# An antibody Fv against the copper chaperone CopZ

A serine in a short loop of CopZ, a copper chaperone from the Bacteroidota/Chlorobiota group, sits amid the hydrogen bonds that the starting antibody makes with it. Every structure here is a prediction, and every verdict on binding is computed rather than measured.

The target sequence is MLTIIKSEKRVQVWVFKTNIRFKKDLLLIAPLLNRTSAILNWNVDRGDVDKVLRIESLHLQAQQIIDLVQQAGYHCEELPD

The starting Fv is VH: DVKLVESGGGLVKPGGSLKLSCAASGFTFSDYWMSWVRQTPEKRLEWVAIIRKDGSQKYYSDSVKGRFTISRDNAKNTLYLQMSSLKSEDTAMYYCTRREYASYDPGYKSYWGQGTSVTVSS VL: DIQMTQSPASLSASVGETVTITCRASGNILLQLAWYQQKQGKSPQLLVYNAYRLADGVPSRFSGSGSGTQYSLKINSLQPEDFGSYYCQHKLFYPWTFGGGTKLEIK

A model of the two together, with the target as the first chain:
């Protein structure tokens, strides 16, 4: 189905459950996420039980983000909503 | 129409400095990440640097890190490249580019200026 | 850093022929690859982004393909205006590195 919208949103928001728990984990993951050019903004809510990683991306899909985070050695799975 | 105009190039001796400018018009400059790309006399393309739309993040190629500084003035719609400790291998045409950032844009097209020439020689 | 190896460095072909240019990345770039065309005396122009999507105004005789570390640009039914140089660039991580370029000459 073709969607006719006057303004199409190309930036997508993804949320993930992770095990990014400690400050040392942020120090390890931050360089990867910051140098990933299609990730425009990100944050981790380490106070959340799921250690929620929020990603704003341009062109990267959820599985590609999961692959990147897992290659860095962290658990990453898309949260259902 | 989107327009990017580079200036500030010239002939400089090794160890010298230059500051390049890129005047932007035809779009909301502060909505876009901006980049510098250079083309050597051998026609190789080399990405140089990029700056976040608000100036808060900057990234550099390894070949210029520590010697070049990218900056922007969103009130003047101008991108800058401060080049220091110049070497002969910095000889190139320097292009200003707008990132193909399309949050609100239904199209996808790159925009490059005409370039400004930098020659580093004794 | 991810390095891009582009081949061939130069290519001659006749109008109407189909040509293919390839790029290999030193690591998985997750389809974050662009192709540029540069005509003599002009700045580069985007042809393909995300490995397979055509930029605005690019004729459908251009197509990109590939995945992982191996990518290709194909030009079907070569036209006289396709003469020039072609570059790939990965855009997964900073730094955004380019391939060495391919000079396409029309016989």
């Amino acid at each position: 189905m073709l969607t006719i919208i006057k303004s199409e949103k190309r930036v997508q928001v993804w949320v993930f459950k992770t095990n990014i728990r400690f400050k040392k984990d942020l120090l390890l993951i931050a360089p990867l996420l910051n140098r990933t050019s299609a990730i425009l903004n990100w944050n981790v809510d380490r106070g959340d039980v799921d250690k929620v990683l929020r990603i704003e991306s341009l062109h990267l899909q959820a599985q590609q983000i999961i692959d990147l985070v897992q290659q860095a050695g962290y658990h990453c799975e898309e949260l259902p909503d | 129409d989107v327009k990017l105009v580079e200036s500030g190039g010239g002939l400089v001796k090794p160890g010298g400095s230059l500051k390049l400018s890129c005047a932007a018009s035809g779009f909301t400059f502060s909505d876009y990440w901006m980049s510098w790309v250079r083309q050597t006399p051998e026609k190789r393309l080399e990405w140089v640097a990029i700056i976040r739309k608000d100036g808060s993040q900057k990234y550099y190629s390894d070949s210029v890190k520590g010697r070049f500084t990218i900056s922007r003035d969103n009130a003047k719609n101008t991108l800058y490249l401060q080049m220091s400790s110049l070497k002969s291998e910095d000889t190139a045409m320097y292009y200003c580019t707008r990132r193909e950032y399309a949050s609100y844009d239904p199209g996808y097209k790159s925009y490059w200026g005409q370039g400004t020439s930098v020659t580093v020689s004794s | 850093d991810i390095q891009m190896t582009q081949s061939p460095a130069s290519l001659s072909a006749s109008v109407g022929e189909t040509v293919t240019i390839t790029c290999r990345a030193s690591g998985n770039i997750l389809l974050q690859l662009a192709w540029y065309q540069q005509k003599q005396g002009k700045s580069p122009q985007l042809l393909v982004y995300n490995a397979y999507r055509l930029a605005d105004g690019v004729p459908s005789r251009f197509s990109g393909s590939g995945s992982g570390t191996q990518y290709s640009l194909k030009i079907n039914s070569l036209q006289p205006e396709d003469f020039g140089s072609y570059y790939c660039q990965h855009k997964l991580f900073y730094p955004w590195t380019f391939g060495g370029g391919t000079k396409l000459e029309i016989k």

Numbering is sequential along each chain. H: and L: mark the heavy and light chains, and unprefixed residues belong to the target. The serine is S37, which hydrogen-bonds with H:R99, L:W96 and the backbone of L:K91 and L:L92. Each round mutates the incumbent, the best design so far, and is compared with it.

## The CDR3 loops

What does H:R99->H + H:Y101->V + H:S103->V do? Predicted binding is greatly reduced. In the incumbent, H:R99 hydrogen-bonds to the S37 backbone, H:Y101 rests on L58, and H:S103 grazes K9 and R10. The variant has no reliable pose. Histidine may lack arginine's reach, but no mutation can be singled out.

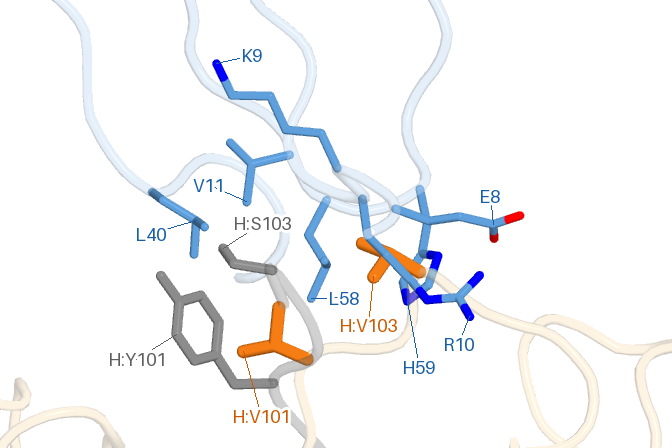
H:S103->V + H:Y101->V, overlaid on the earlier pose near K9, R10 and L58, with old side chains gray, new ones orange and target residues blue. Here and below, any dashes link polar atoms that lie close in one sampled model; the text follows the consensus of the predictions, so the two can differ.

How does L:L92->N fare? Predicted binding is sharply reduced. This CDR-L3 leucine pairs its backbone with that of S37, and with asparagine the complex cannot be placed confidently. Asparagine retains those backbone groups, so the cause may be indirect, perhaps altered loop shape.

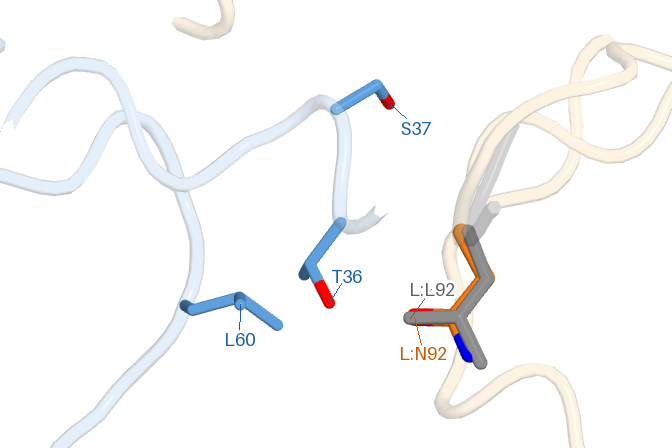
L:L92->N, overlaid on the earlier pose beside T36, S37 and L60.

What about L:F93->L, next door? It reduces predicted binding. The phenylalanine lies against L32, R35, T36 and L68. Leucine may cover too little of that patch in this design, though its pose is too uncertain to tell.

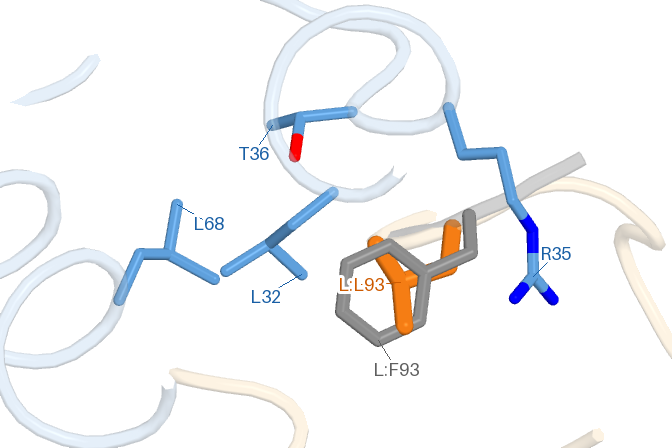
L:F93->L with L32, R35, T36 and L68.

What follows from L:W96->N? Predicted binding is reduced, and no dependable pose emerges. Tryptophan both hydrogen-bonds to S37 and packs against it. Asparagine can donate a hydrogen bond too, but probably lacks the reach and broad surface.

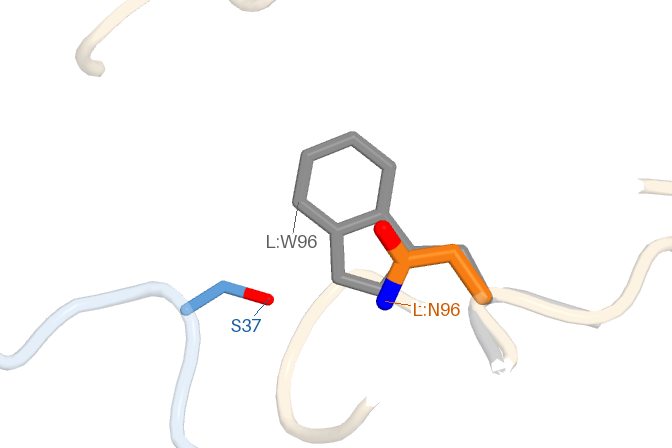
L:W96->N beside S37.

Does H:Y101->L make a difference? Predicted binding is essentially unchanged. The tyrosine packs on L58 while leucine only brushes it, suggesting that this CDR-H3 contact contributes little.

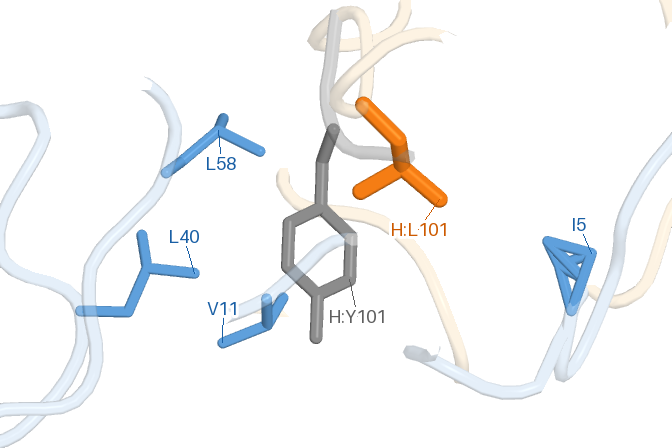
H:Y101->L among I5, V11, L40 and L58.

And L:L92->T? Predicted binding holds about level. The backbone bond to S37 survives, although the pose shifts and H:Y108 leaves H59. The leucine side chain is evidently replaceable here.

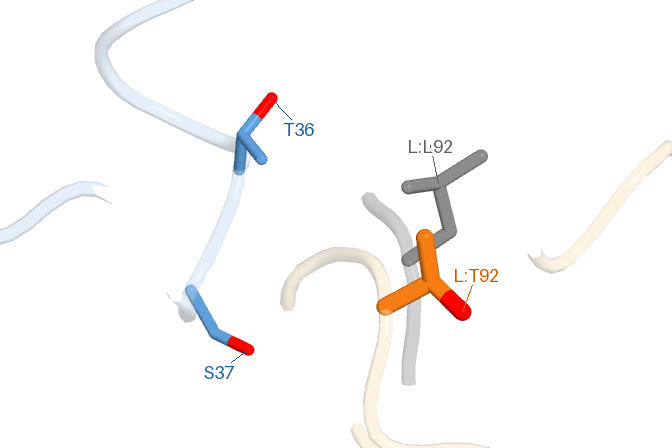
L:L92->T beside T36 and S37.

What comes of H:S103->T? Predicted binding is about the same. Threonine skims K9 and R10 as serine does, and now V11, so its extra methyl finds no substantial packing.

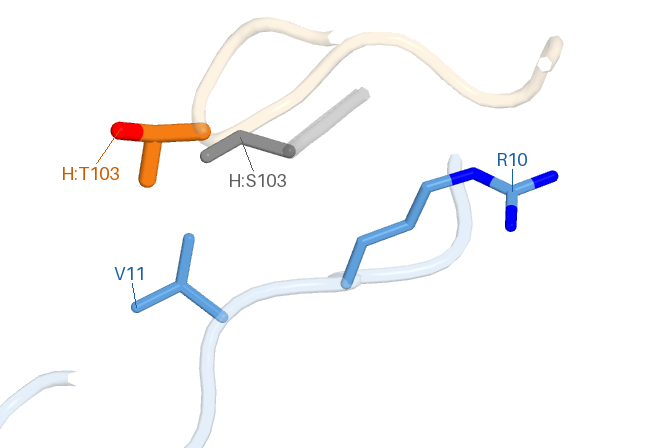
H:S103->T near R10 and V11.

## The light chain and the edges of the site

How does L:L30->V compare? Predicted binding is reduced. This CDR-L1 leucine packs on L68 while its backbone hydrogen-bonds to Q64, both in a target helix. The shorter valine may fall short of L68, but no trustworthy pose confirms that.

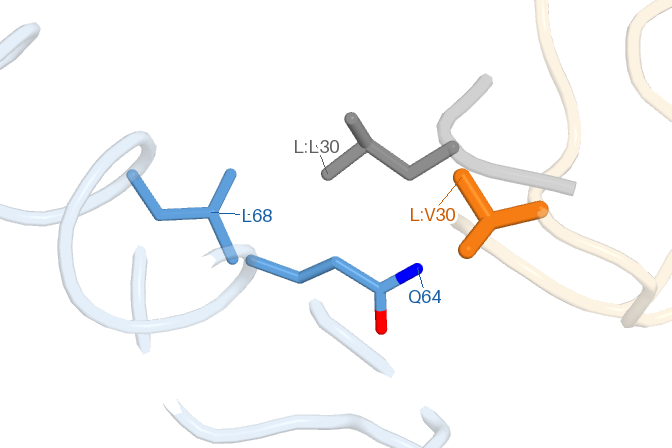
L:L30->V with Q64 and L68.

What happens with L:L92->W? Predicted binding is largely unchanged. Tryptophan keeps the backbone pairing, adds backbone hydrogen bonding to S37, and packs on T36, L60 and L68, while H:Y108 gains R10. However, L:L30 loses L68 and L:Q32 loses L60, so the ring seems to take over its neighbors' work.

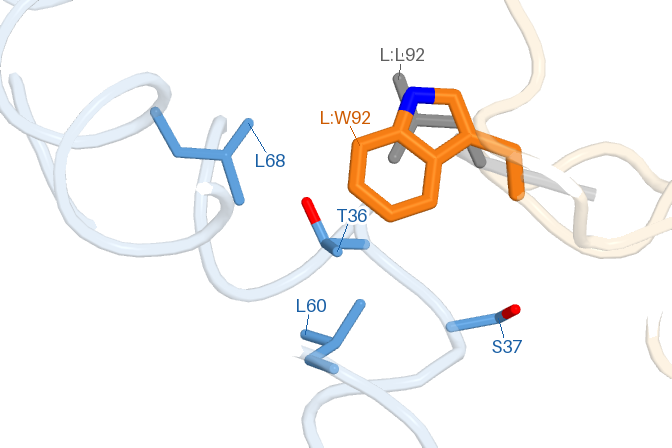
L:L92->W with T36, S37, L60 and L68.

Does the framework mutation L:Y49->V matter? It leaves predicted binding about where it was. Neither residue touches the target steadily. H:Y101 picks up H59 and H:Y108 picks up R10, without apparent benefit.

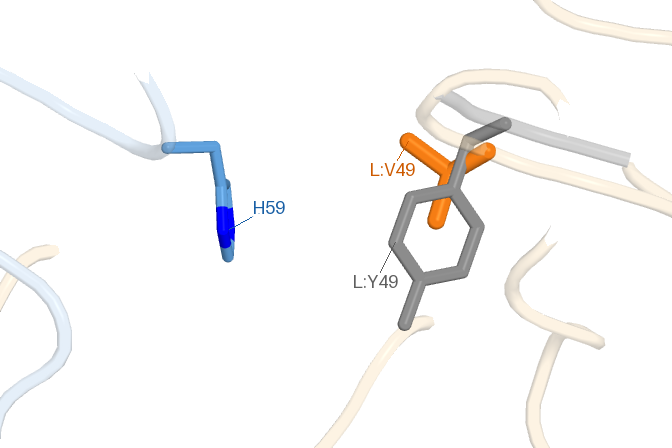
L:Y49->V near H59.

Where does L:L92->A land? Predicted binding is again roughly unchanged. The backbone bond to S37 persists, while packing lapses between H:Y108 and H59, L:Q32 and L60, and L:F93 and L32. Side-chain size alone apparently does not govern this position.

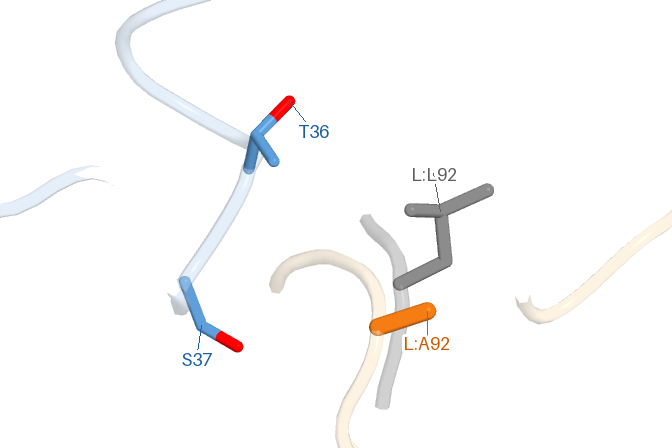
L:L92->A beside T36 and S37.

What is the effect of H:S103->R? Predicted binding is reduced, with no convincing pose. The serine lies close to K9 and R10, so a long, positive side chain plausibly meets repulsion or crowding that the small, neutral threonine avoids.

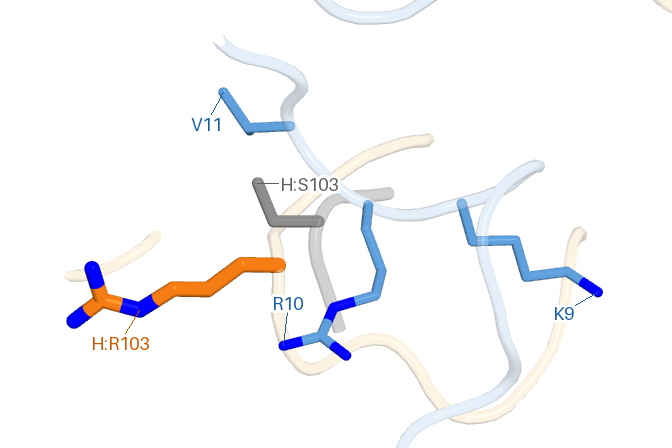
H:S103->R near K9, R10 and V11.

## Around H59 and E8

How does H:Y101->F + H:A102->G + L:Q32->E perform? Predicted binding is improved, making this the incumbent. L:E32 trades glutamine's packing on L60 for packing and a hydrogen bond with H59, a natural partner for a carboxylate. H:F101 keeps L58 and adds R10. H:G102 grazes H59 where alanine grazed R10 and L58, and H:Y108 loses H59. The new hydrogen bond is a plausible contributor, but the mutations are not tested separately.

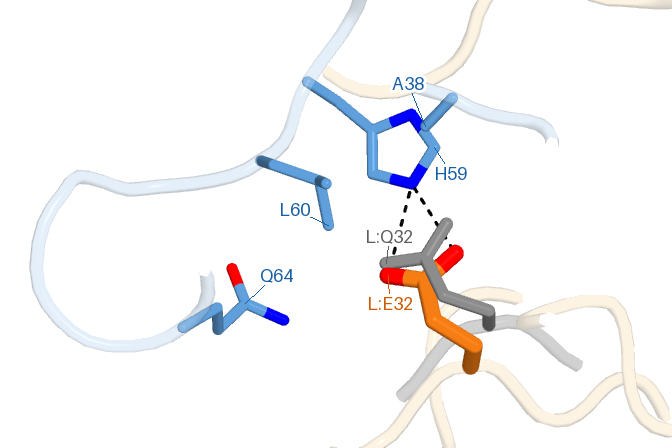
L:Q32->E with A38, H59, L60 and Q64.

What results from H:K53->E + L:E32->P + L:F93->Y? Predicted binding is reduced, and the pose becomes unreliable. Glutamate puts a like charge near E8, which H:K53 barely reaches. Proline cannot make the L:E32 side-chain bond to H59, and tyrosine brings a hydroxyl to the patch around L32 and L68. Any of these could be responsible.

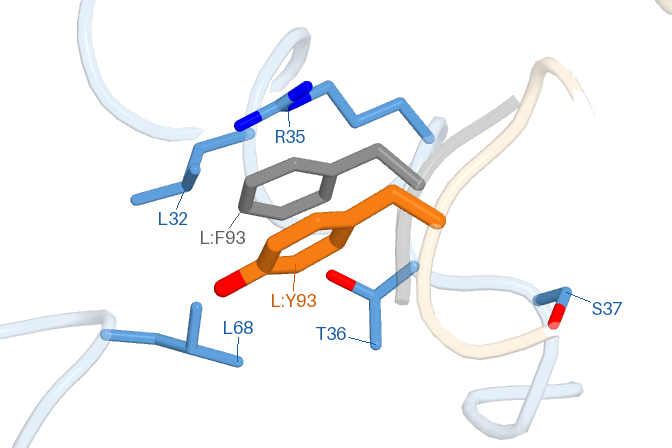
L:F93->Y with L32, R35, T36, S37 and L68.

What does H:K53->S do alone? It improves predicted binding and is carried forward. In CDR-H2, serine hydrogen-bonds to E8, so a short, well-placed donor appears to suit it better than a flexible lysine. H:D31 also gains packing on S7, H:F101 on E8 and H:Y104 on Q12, while H:F101 loses R10 and L:Y94 stops packing on R35.

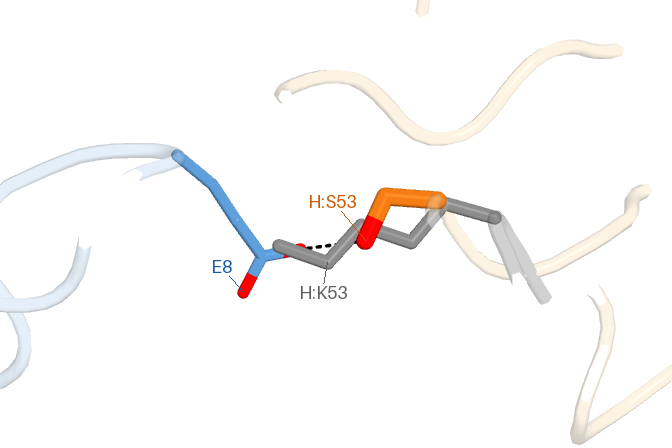
H:K53->S beside E8.

## CDR-L3 and its neighbors

How does L:L92->V behave? Predicted binding is greatly reduced. The backbone pairing with S37 remains, but the incumbent's additional backbone bond to S37 disappears, as does a hydrogen bond from L:E32 to Q64. Threonine, similarly branched, is tolerated in the starting design, so the cost may depend on these newer bonds.

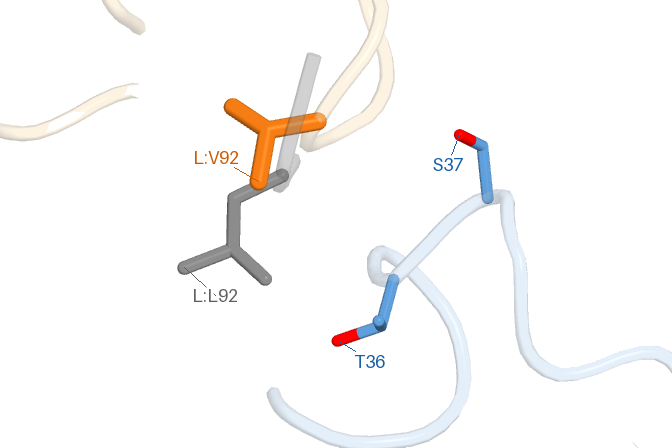
L:L92->V beside T36 and S37.

What about H:G102->T + H:Y104->I + L:F93->M? Together they reduce predicted binding. H:T102 loses glycine's faint contact with L58 and H59, H:I104 keeps R10 but drops Q12, and L:M93 holds only R35, giving up L32, T36 and L68. H:D31 also leaves S7. Thinner packing probably explains the result, though the blame cannot be divided.

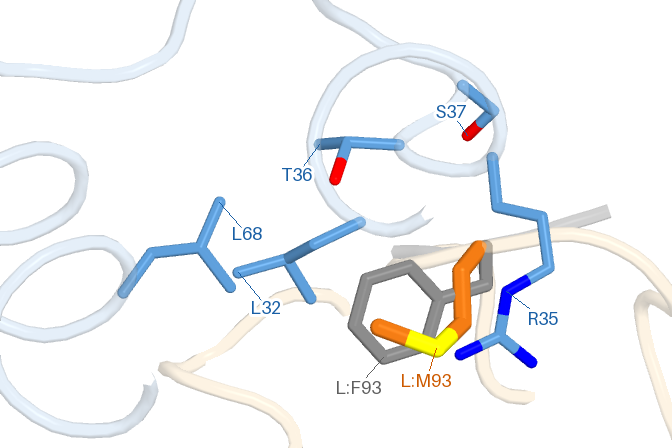
L:F93->M with L32, R35, T36, S37 and L68.

What does L:F93->L do in the present incumbent? Predicted binding is improved, and the mutation is kept. Leucine retains L32, R35 and T36 but releases L68. Neighboring L:Y94 regains packing on R35 and adds a backbone hydrogen bond to it, while H:D31 loses S7 and H:W33 loses a hydrogen bond to E8. The smaller residue may let CDR-L3 settle against R35. Since this same mutation reduces predicted binding in the starting design, its value depends on the other changes, in a way the contacts do not fully explain.

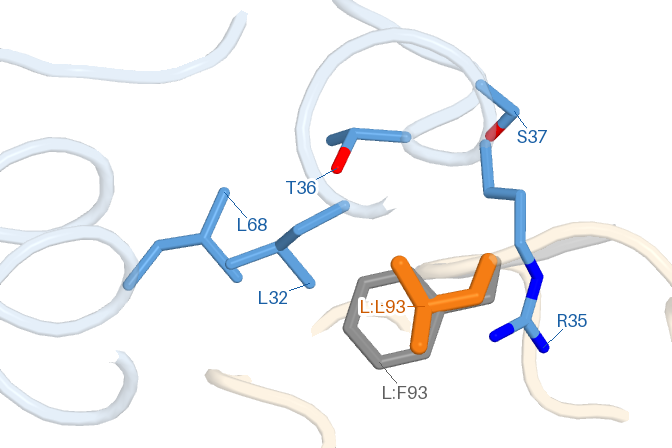
L:F93->L with L32, R35, T36, S37 and L68.

## The whole interface

The best design carries H:K53->S + H:Y101->F + H:A102->G + L:Q32->E + L:F93->L. Its predicted binding is greatly improved over the start, and its modelled interface is moderately confident.

Its sequence is VH: DVKLVESGGGLVKPGGSLKLSCAASGFTFSDYWMSWVRQTPEKRLEWVAIIRSDGSQKYYSDSVKGRFTISRDNAKNTLYLQMSSLKSEDTAMYYCTRREFGSYDPGYKSYWGQGTSVTVSS VL: DIQMTQSPASLSASVGETVTITCRASGNILLELAWYQQKQGKSPQLLVYNAYRLADGVPSRFSGSGSGTQYSLKINSLQPEDFGSYYCQHKLLYPWTFGGGTKLEIK

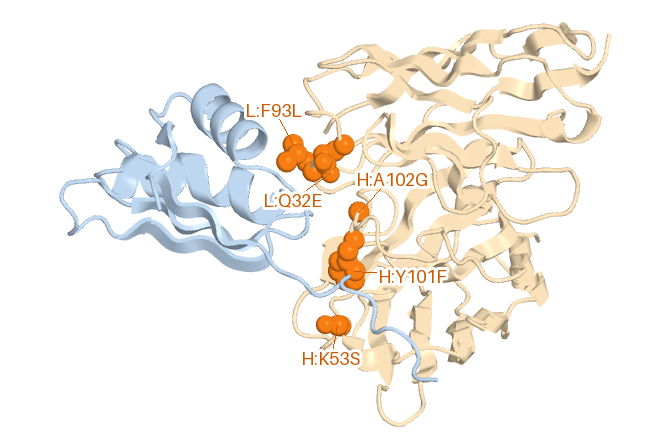
The final complex, with the target pale blue, the binder pale orange and side chains that differ from the start as orange spheres.

The predictions favor a binder centered on S37, with a long donor at H:R99, a large hydrogen-bonding ring at L:W96, and the backbone of L:K91 and L:L92 in register. Beside this core, L:Y94 holds R35, L:D1 forms a salt bridge to it, and H:W33 packs on L40.

They also favor leucine at L:30 against L68, and a hydrophobic residue at L:93, with leucine preferred only once the other mutations are present. Glutamate at L:32 bonds to H59 and Q64, although its benefit is seen only together with H:F101 and H:G102. A small polar residue suits H:53 near E8, even though its hydrogen bond is not a clear feature of the final model.

The predictions argue against asparagine or valine at L:92, asparagine at L:96, valine at L:30, and arginine at H:103 beside K9 and R10. Extra packing that merely displaces a neighbor's brings no predicted gain.